The nanobody covers a patch of loops on a Bacteroidota thioredoxin, centred on the exposed tryptophan beside the redox-active cysteines. Acidic side chains flank this tryptophan, and a nearby loop offers backbone groups for hydrogen bonding. The structures and binding effects described here may be plausible, but all are predictions and none has been measured.

Target sequence: MGAVPESEKIVTLTDKNYQNQIKKGVVMVDFWAEWCMPCKVMGPVLNDLAEDDNFKPTVAKLNVDHFQSVSQKFGIRGIPTIILFKDGKEVDRIVGVKPKDFLIKAANKHV

Starting nanobody, numbered sequentially along the chain: QVQLVESGGGLVQAGGSLRLSCAASGFTIRGAYMAWYRQAPGKEREWVAAIYGPGGTTRYADSVKGRFTISRDNAKNTVYLQMNSLKPEDTAVYYCNVRPIPSSYLGPAYWGQGTQVTVSA

Predicted starting complex, target first:
């Protein structure tokens, strides 16, 4: 049985679109890679958040190996790492696996 | 130390094929994340393909799916990129990239010096 598909509401970031995507509002960005087993634990959590109409932030993901220049720019040293952006500025950084409620509380500080 | 040497680039007409090689030294490729990137003049470097894990899982950028194949030979410590049905937009310097021991902590990534691929119309 294959993994549950990623929500279509999750924005896939690239080196070309990330600046525009984080520029306005609150954006929760998950930094991840295919070989990262703890990152797979975060997938369902992010799907739930993206599908939750009460969760205001945009949920996005950036693959650190496909876009190493972006991960270097934000100083990503371990994954999974979630960065919360508000209007293009980093306002919070969460390292490691966290449950949905934790991420909601962190995001609510900035919405 | 860690060294990556790309070879196999050249001039080829559209529709043609090339095979790039990336010979690695200073680490064993079997457990590493190995990738090909390319950079066209005036453009940012872009990810093309990767191979990782003990089973040799492969991934490709959409622009090259079905045309390019990444593979590795663990005995020769070498990664290959077979490029078929080449197009002028594939013209770039191709770079080999490695993370020797991928983990939750992002170790350093190493780059080769690149090999030029030029695809003429």
């Amino acid at each position: 049985m294959g993994a549950v598909p990623e929500s279509e509401k999750i924005v896939t970031l690239t080196d070309k679109n990330y600046q525009n995507q984080i520029k306005k509002g609150v954006v929760m960005v998950d930094f991840w890679a295919e070989w990262c087993m703890p990152c797979k634990v975060m997938g369902p959590v992010l799907n739930d958040l993206a599908e939750d109409d009460n969760f205001k932030p945009t949920v996005a993901k950036l693959n650190v190996d496909h876009f190493q220049s972006v991960s270097q720019k934000f100083g990503i040293r371990g994954i999974p790492t979630i960065i919360l952006f508000k209007d293009g500025k980093e306002v919070d950084r969460i390292v490691g696996v966290k449950p949905k409620d934790f991420l909601i509380k962190a995001a609510n500080k900035h919405v | 130390q860690v060294q990556l040497v790309e070879s196999g680039g050249g001039l080829v007409q559209a529709g043609g094929s090339l095979r790039l090689s990336c010979a690695a030294s200073g680490f064993t490729i079997r457990g590493a994340y190995m990738a090909w990137y390319r950079q066209a003049p005036g453009k940012e470097r872009e990810w093309v393909a990767a191979i990782y894990g003990p089973g040799g899982t492969t991934r490709y950028a959409d622009s090259v799916k079905g045309r390019f194949t990444i593979s590795r030979d663990n005995a020769k410590n070498t990664v290959y990129l077979q490029m078929n049905s080449l197009k002028p937009e594939d013209t770039a310097v191709y770079y080999c990239n490695v993370r020797p021991i991928p983990s939750s902590y992002l170790g350093p990534a190493y780059w080769g010096q690149g090999t030029q691929v030029t695809v003429s119309a």

At the outset, binder Y33, Y52, P102 and L106 surround target W35. In CDR3, S104 and L106 pair backbone to backbone with target I79 and R77, while R99 forms a salt bridge with target D65. From the framework, Y37 hydrogen-bonds to target Q68 and the D65 backbone, W47 rests on target H66, and E44 lies near the like-charged target D15. Each design is compared with the parent sequence, meaning the best so far.

## Design 1: R59→Y

R59, in CDR2, only grazes target E34. Applied to this binder, R59→Y is predicted to be detrimental to binding. The model cannot place the variant reliably, and arginine stays. Even at the edge of contact, a positive charge probably suits this glutamate better than a neutral ring does.

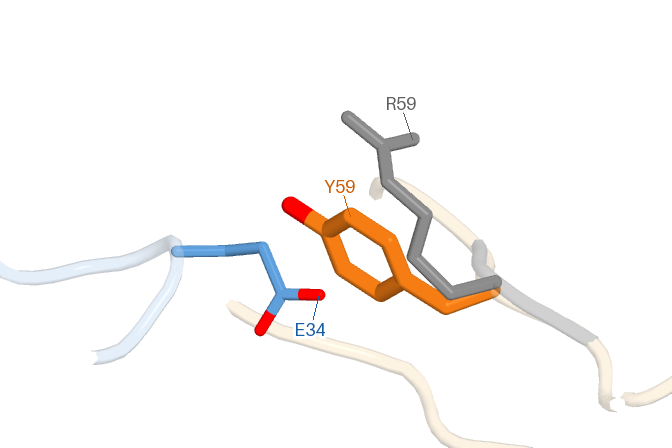
R59→Y laid onto the earlier pose near target E34, with the old side chain gray, the new one orange and target residues blue. These views use one predicted model apiece and draw its polar contacts as dashes; the text goes by what most predictions agree on, which may be fewer bonds.

## Design 2: S103→I

S103, in CDR3, brushes target W35. The short version for S103→I is that binding is expected to be worse. No dependable pose emerges, so the parent sequence stands. A bulky, β-branched side chain may be hard to accommodate in this part of the loop.

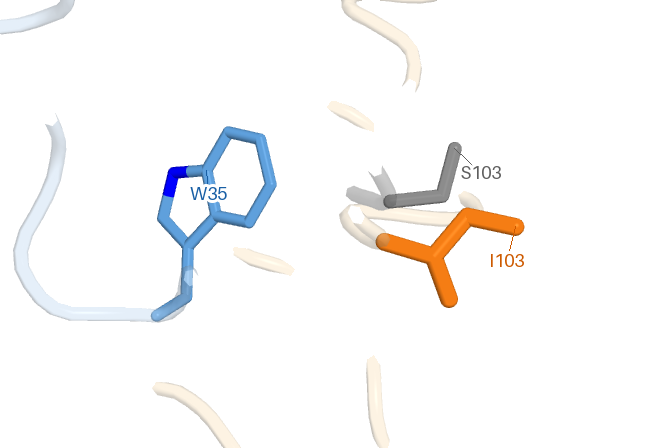
S103→I beside target W35.

## Design 3: Y52→W and P102→R

Y52 in CDR2 lies against target E34 and W35, and P102 in CDR3 against W35. With Y52→W and P102→R, predicted affinity goes up, and both enter the parent sequence.

W52 keeps the tyrosine's partners, while R102 has no persistent contact. Elsewhere, binder R59 gains a salt bridge with target E34, and I101 settles onto target W35. The larger ring may cover the surface better, or losing proline may let CDR3 rearrange; the two cannot be separated here.

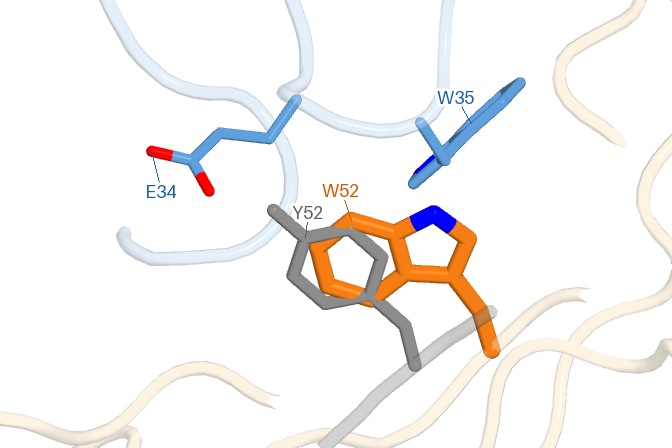
Y52→W with target E34 and W35.

## Design 4: W52→I and Y105→H

W52 rests on target E34 and W35, while Y105 in CDR3 skims target W35 and R77. Following W52→I and Y105→H, predicted binding is sharply reduced. The complex cannot be modelled with confidence, and neither mutation is kept. Isoleucine lacks the broad face of an indole, which is a plausible cause, though the histidine may contribute.

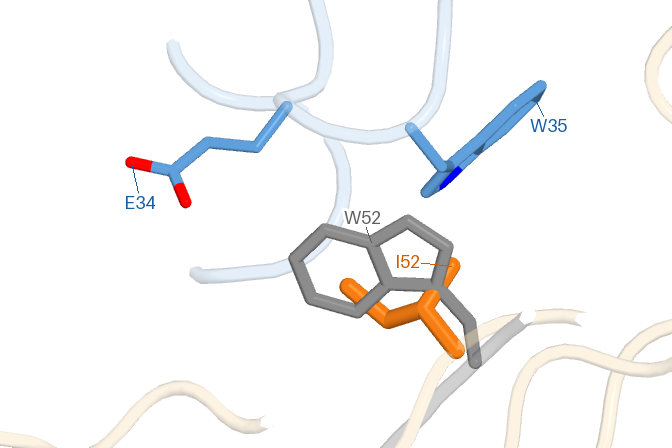
W52→I laid onto the earlier pose, with target E34 and W35.

## Design 5: R59→K and L106→T

R59 now leans on target E34 and forms a salt bridge with it. L106 nestles among target W35, V64, I76 and R77, bonding to the R77 backbone. Introduced into this binder, R59→K and L106→T are a major setback for predicted binding.

There is no reliable pose, and both are dropped. Lysine preserves the charge, so I suspect the shorter, polar threonine on a largely hydrophobic patch, but arginine's geometry could matter too.

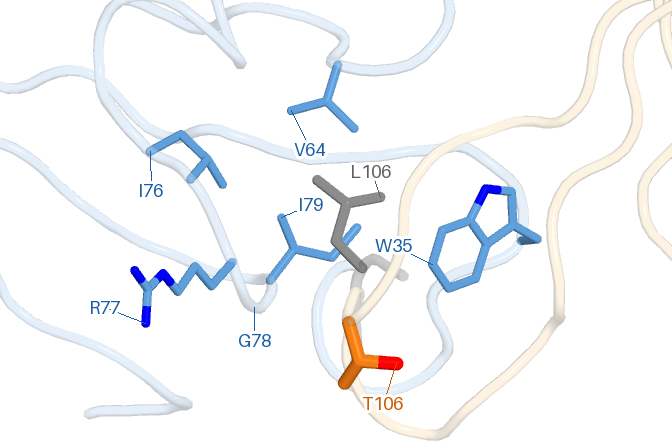
L106→T with target W35, V64, I76, R77, G78 and I79.

## Design 6: Y33→R and L106→V

Y33, in CDR1, lies against target W35 and D65, and L106 fills the patch between target W35, V64, I76 and R77. Applied together, Y33→R and L106→V are predicted to harm binding, and the parent sequence stays.

R33 retains target W35 and forms a salt bridge with D65. V106 keeps the backbone bond but now touches target R77, G78 and I79, leaving W35, V64 and I76. The new ion pair apparently cannot offset the lost ring, the shorter hydrophobic reach, or both.

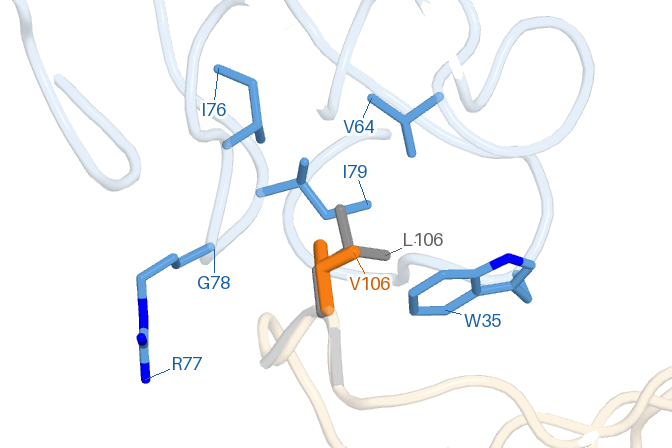
L106→V with target W35, V64, I76, R77, G78 and I79.

## Design 7: P100→F

P100, in CDR3, makes no lasting contact with the target. In short, P100→F is predicted to improve binding, and it joins the parent sequence. The phenylalanine makes no lasting contact either, so contacts do not explain the gain. An effect on loop conformation is one possibility.

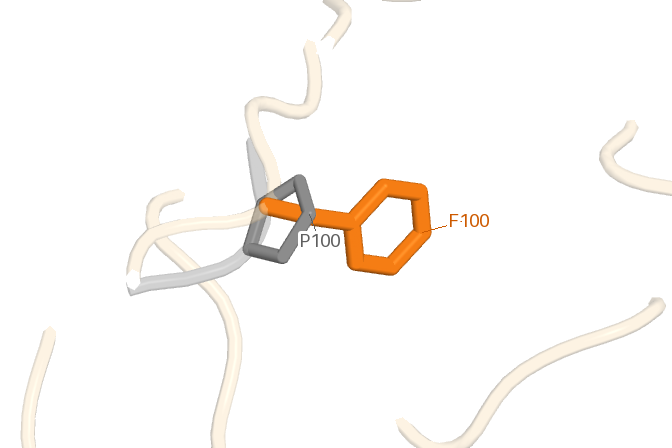
P100→F, with no target residue close enough to be drawn.

## Design 8: S104→T

S104 forms a backbone hydrogen bond with target I79. Predicted affinity stays about level with S104→T, and serine is retained. Threonine preserves the bond and adds contact with target P38. The backbone seems to do the work here, with room for an extra methyl group but little reward for it.

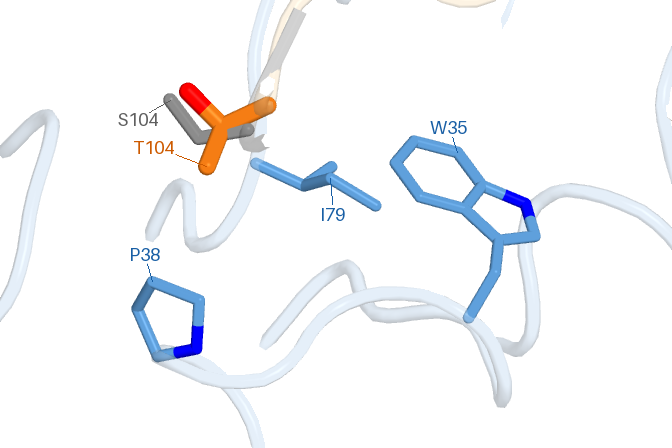
S104→T with target W35, P38 and I79.

## Design 9: I101→E and S104→D

I101 sits against target W35, and S104 pairs with the backbone of target I79. Following I101→E and S104→D, modelled binding is greatly reduced, and both are discarded.

The pose shifts. E101 merely grazes target M37 and P38, and D104 pairs with target V97 instead. Binder Y33 and Y37 lose their hold on target D65, although W47 moves against it and R99 against target W35. Carboxylates are probably ill suited to the hydrophobic surroundings of that tryptophan, but neither mutation can be singled out.

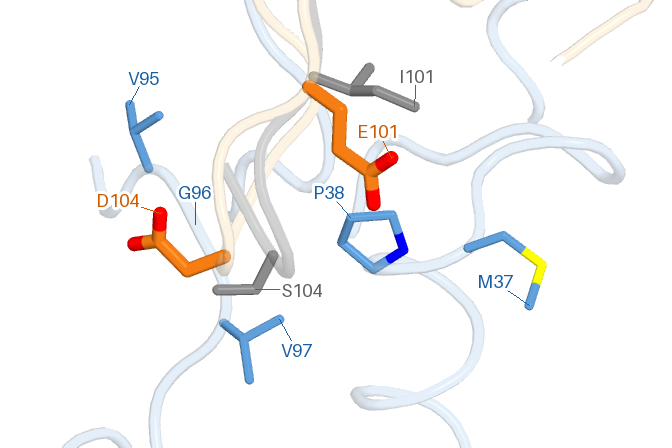
S104→D and I101→E, with the old binder laid onto the new pose, near target M37, P38, V95, G96 and V97.

## Design 10: R99→S

In the current parent sequence, R99 hydrogen-bonds to target Q68. Introduced alone, R99→S is a severe setback for predicted binding. The variant finds no convincing pose, and arginine stays. Serine likely lacks both the reach and the positive charge suited to target Q68 and D65, the arginine's partner at the start.

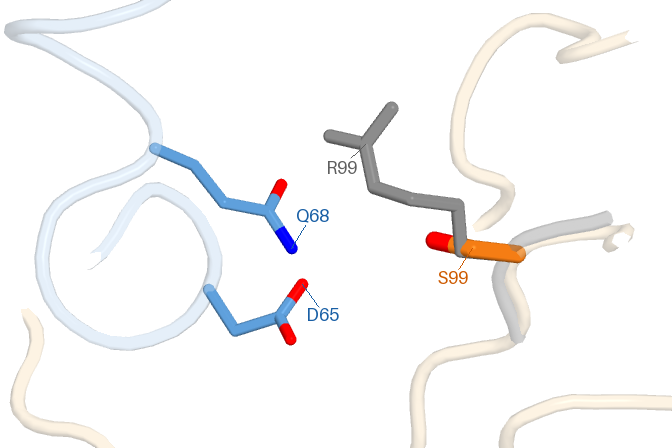
R99→S laid onto the earlier pose, with target D65 and Q68.

## Design 11: S104→G and L106→V

S104 and L106 pair with the backbone at target I79 and R77, with the leucine also against target W35, V64 and I76. Applied to this binder, S104→G and L106→V are predicted to weaken binding, so neither is kept.

The nanobody adopts a different pose. G104 pairs with target V97, while V106 takes over the I79 bond and touches target W35, C36 and P38. A more flexible loop with a smaller hydrophobic anchor may slip out of register.

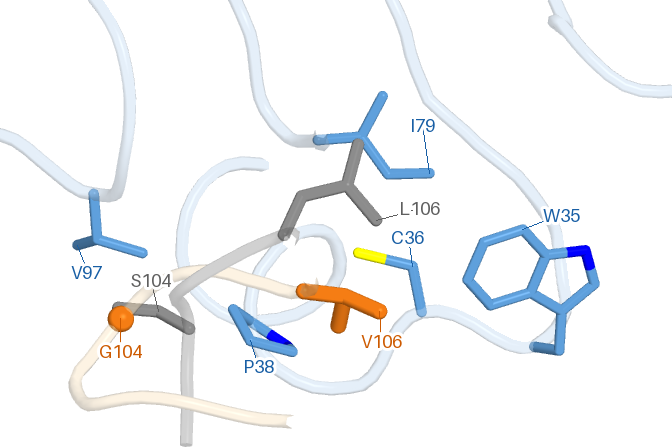
L106→V and S104→G, with the old binder laid onto the new pose, near target W35, C36, P38, I79 and V97.

## Design 12: Y33→M

Y33 lies against target W35 and D65, and now also hydrogen-bonds to D65. The short version for Y33→M is that predicted binding is much worse, and tyrosine stays.

Methionine keeps only the W35 contact, and binder R99 loses its bond to target Q68. Hydrophobic contact with the tryptophan appears insufficient; this position seems to need a side chain that engages the aspartate as well.

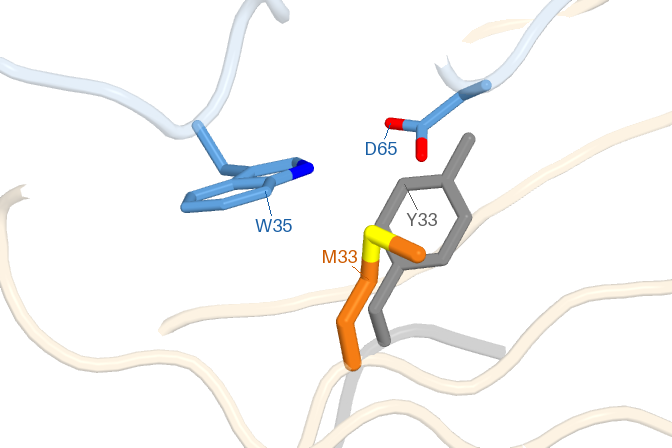
Y33→M with target W35 and D65.

## Design 13: Y33→F and L106→Y

Y33 spans target W35 and D65, while L106 touches target W35, V64, I76 and R77 and bonds to the R77 backbone. With Y33→F and L106→Y, predicted affinity falls steeply, and the parent sequence is unchanged.

In a shifted pose, both new rings contact only target W35, and binder R59 loses its salt bridge with target E34. Phenylalanine has no hydroxyl to offer the aspartate, and tyrosine may be too large for the leucine's site. Either could be responsible.

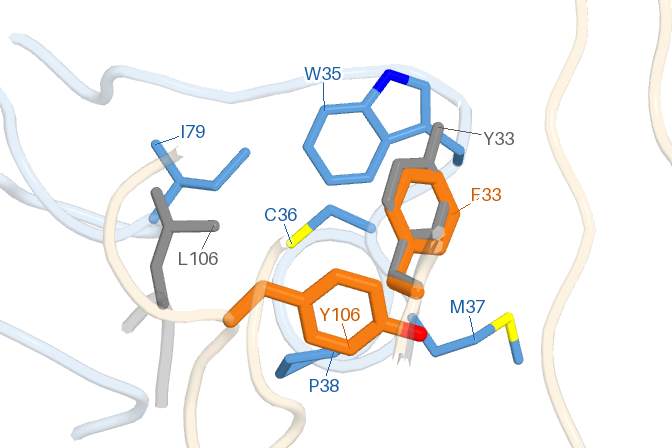
L106→Y and Y33→F, with the old binder laid onto the new pose, near target W35, C36, M37, P38 and I79.

## Design 14: S103→G

S103 lightly touches target W35 and C36. Following S103→G, predicted binding is essentially unaltered, and serine remains. Glycine still brushes W35, and the bond from binder Y33 to target D65 disappears at no evident cost, so that bond alone may not explain the tyrosine's value. Taken with S103→I, this suggests that position 103 mainly needs to be small.

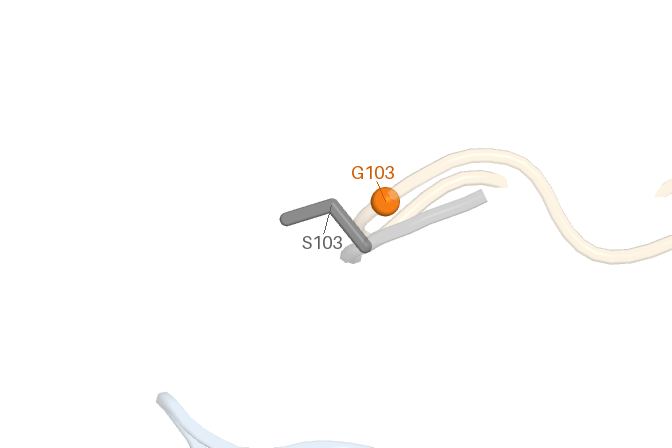
S103→G, with no target residue close enough to be drawn.

## Design 15: Y105→F and L106→S

Y105 skims target W35 and R77, and L106 occupies its patch beside target W35, V64 and I76. Introduced together, Y105→F and L106→S are a large setback for predicted binding. No trustworthy pose results, and both are dropped. Trading leucine for a small polar residue seems the likelier cause, echoing the threonine design, though neither substitution is tested alone.

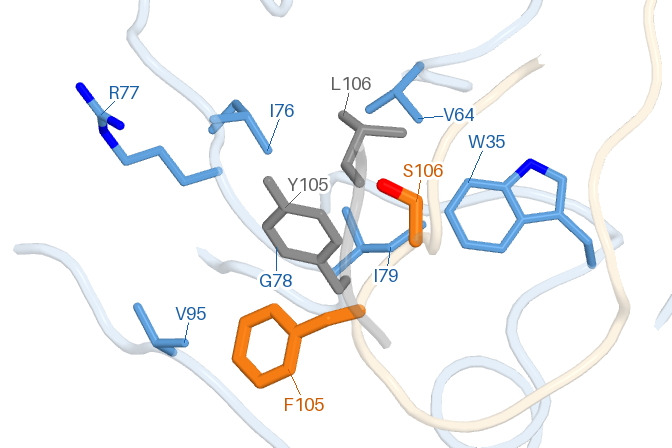
L106→S and Y105→F with target W35, V64, I76, R77, G78, I79 and V95.

## Design 16: A109→T

A109, late in CDR3, just reaches target Q68. Applied to this binder, A109→T is predicted to benefit binding, and it enters the parent sequence.

Threonine lightly touches target Q68 and Q72, while the hydrogen bonds from binder Y33 to target D65 and from binder R99 to target Q68 drop out. A hydroxyl may suit these glutamines, but the contacts do not clearly account for the gain.

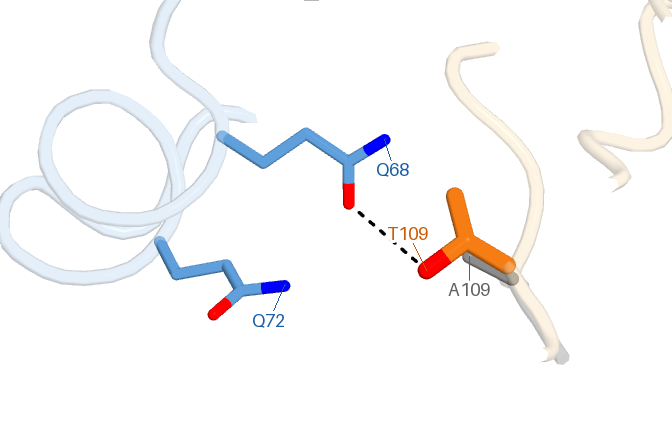
A109→T with target Q68 and Q72.

## Design 17: W52→I and S104→F

W52 covers target E34 and W35, and S104 bonds to the backbone of target I79. Put briefly, W52→I with S104→F is expected to bind far worse, and neither is kept.

F104 preserves the backbone bond, whereas I52 touches W35 but loses E34. Both designs carrying W52→I fare badly, which points toward a need for the broad ring, although each has a second mutation.

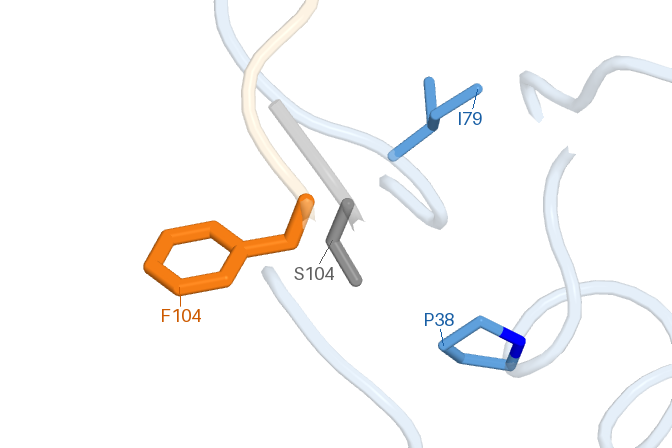
S104→F with target P38 and I79.

## Design 18: R30→S and N97→S

R30, in CDR1, has no stable target contact, while binder N97, at the base of CDR3, hydrogen-bonds to target Q68. With R30→S and N97→S, predicted affinity rises, and both are carried forward.

Neither serine makes a persistent contact, so the reason is unclear. Binder T109 hydrogen-bonds to target Q68 in this design, perhaps replacing the asparagine, but neither mutation can be credited individually.

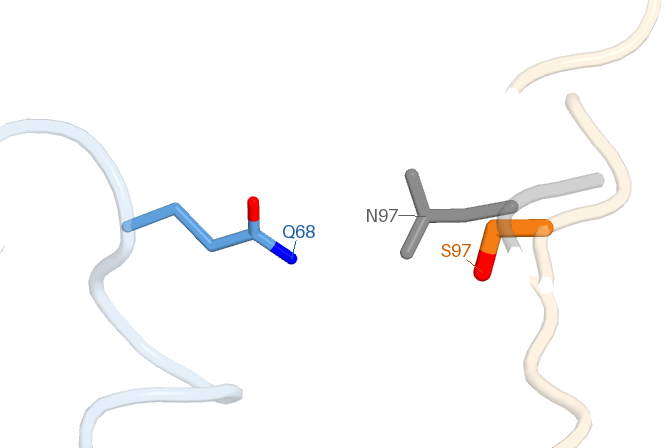
N97→S with target Q68.

## What the predictions favor

The best design carries R30→S, Y52→W, N97→S, P100→F, P102→R and A109→T. It is predicted to bind far better than the starting nanobody, with a confidently modelled interface.

Final sequence: QVQLVESGGGLVQAGGSLRLSCAASGFTISGAYMAWYRQAPGKEREWVAAIWGPGGTTRYADSVKGRFTISRDNAKNTVYLQMNSLKPEDTAVYYCSVRFIRSSYLGPTYWGQGTQVTVSA

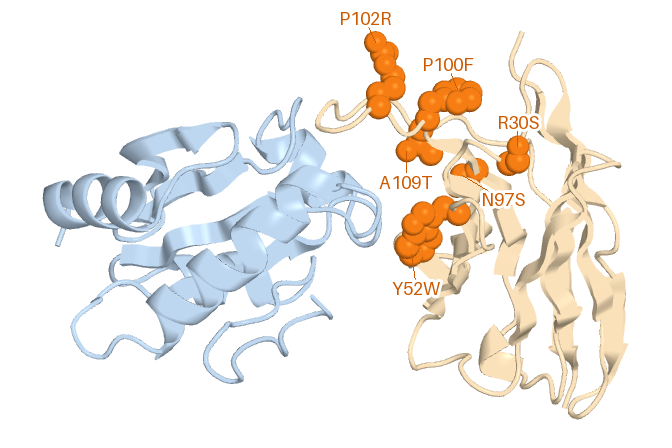
The final complex, with the target pale blue, the binder pale orange and side chains that differ from the start as orange spheres.

The predictions favor enclosing target W35 with binder Y33, W52, I101, L106 and the arm of R99. Position 33 does best as a tyrosine that also reaches target D65, and 52 as a broad aromatic. Arginines at 59 and 99 complement target E34 and D65, while binder Y37 and T109 hydrogen-bond to target Q68, and W47 covers target H66.

CDR3 should keep its backbone pairing with target I79 and R77, using serine or threonine at 104, a small residue at 103 and leucine at 106. Every replacement of that leucine lowers predicted binding, though always alongside another mutation. Replacing the prolines at 100 and 102 accompanies gains without direct contact from the new residues. The models argue against shortening R99, stripping the rings from 33 or 52, adding acids at 101 and 104 together, or disturbing the register of the loop.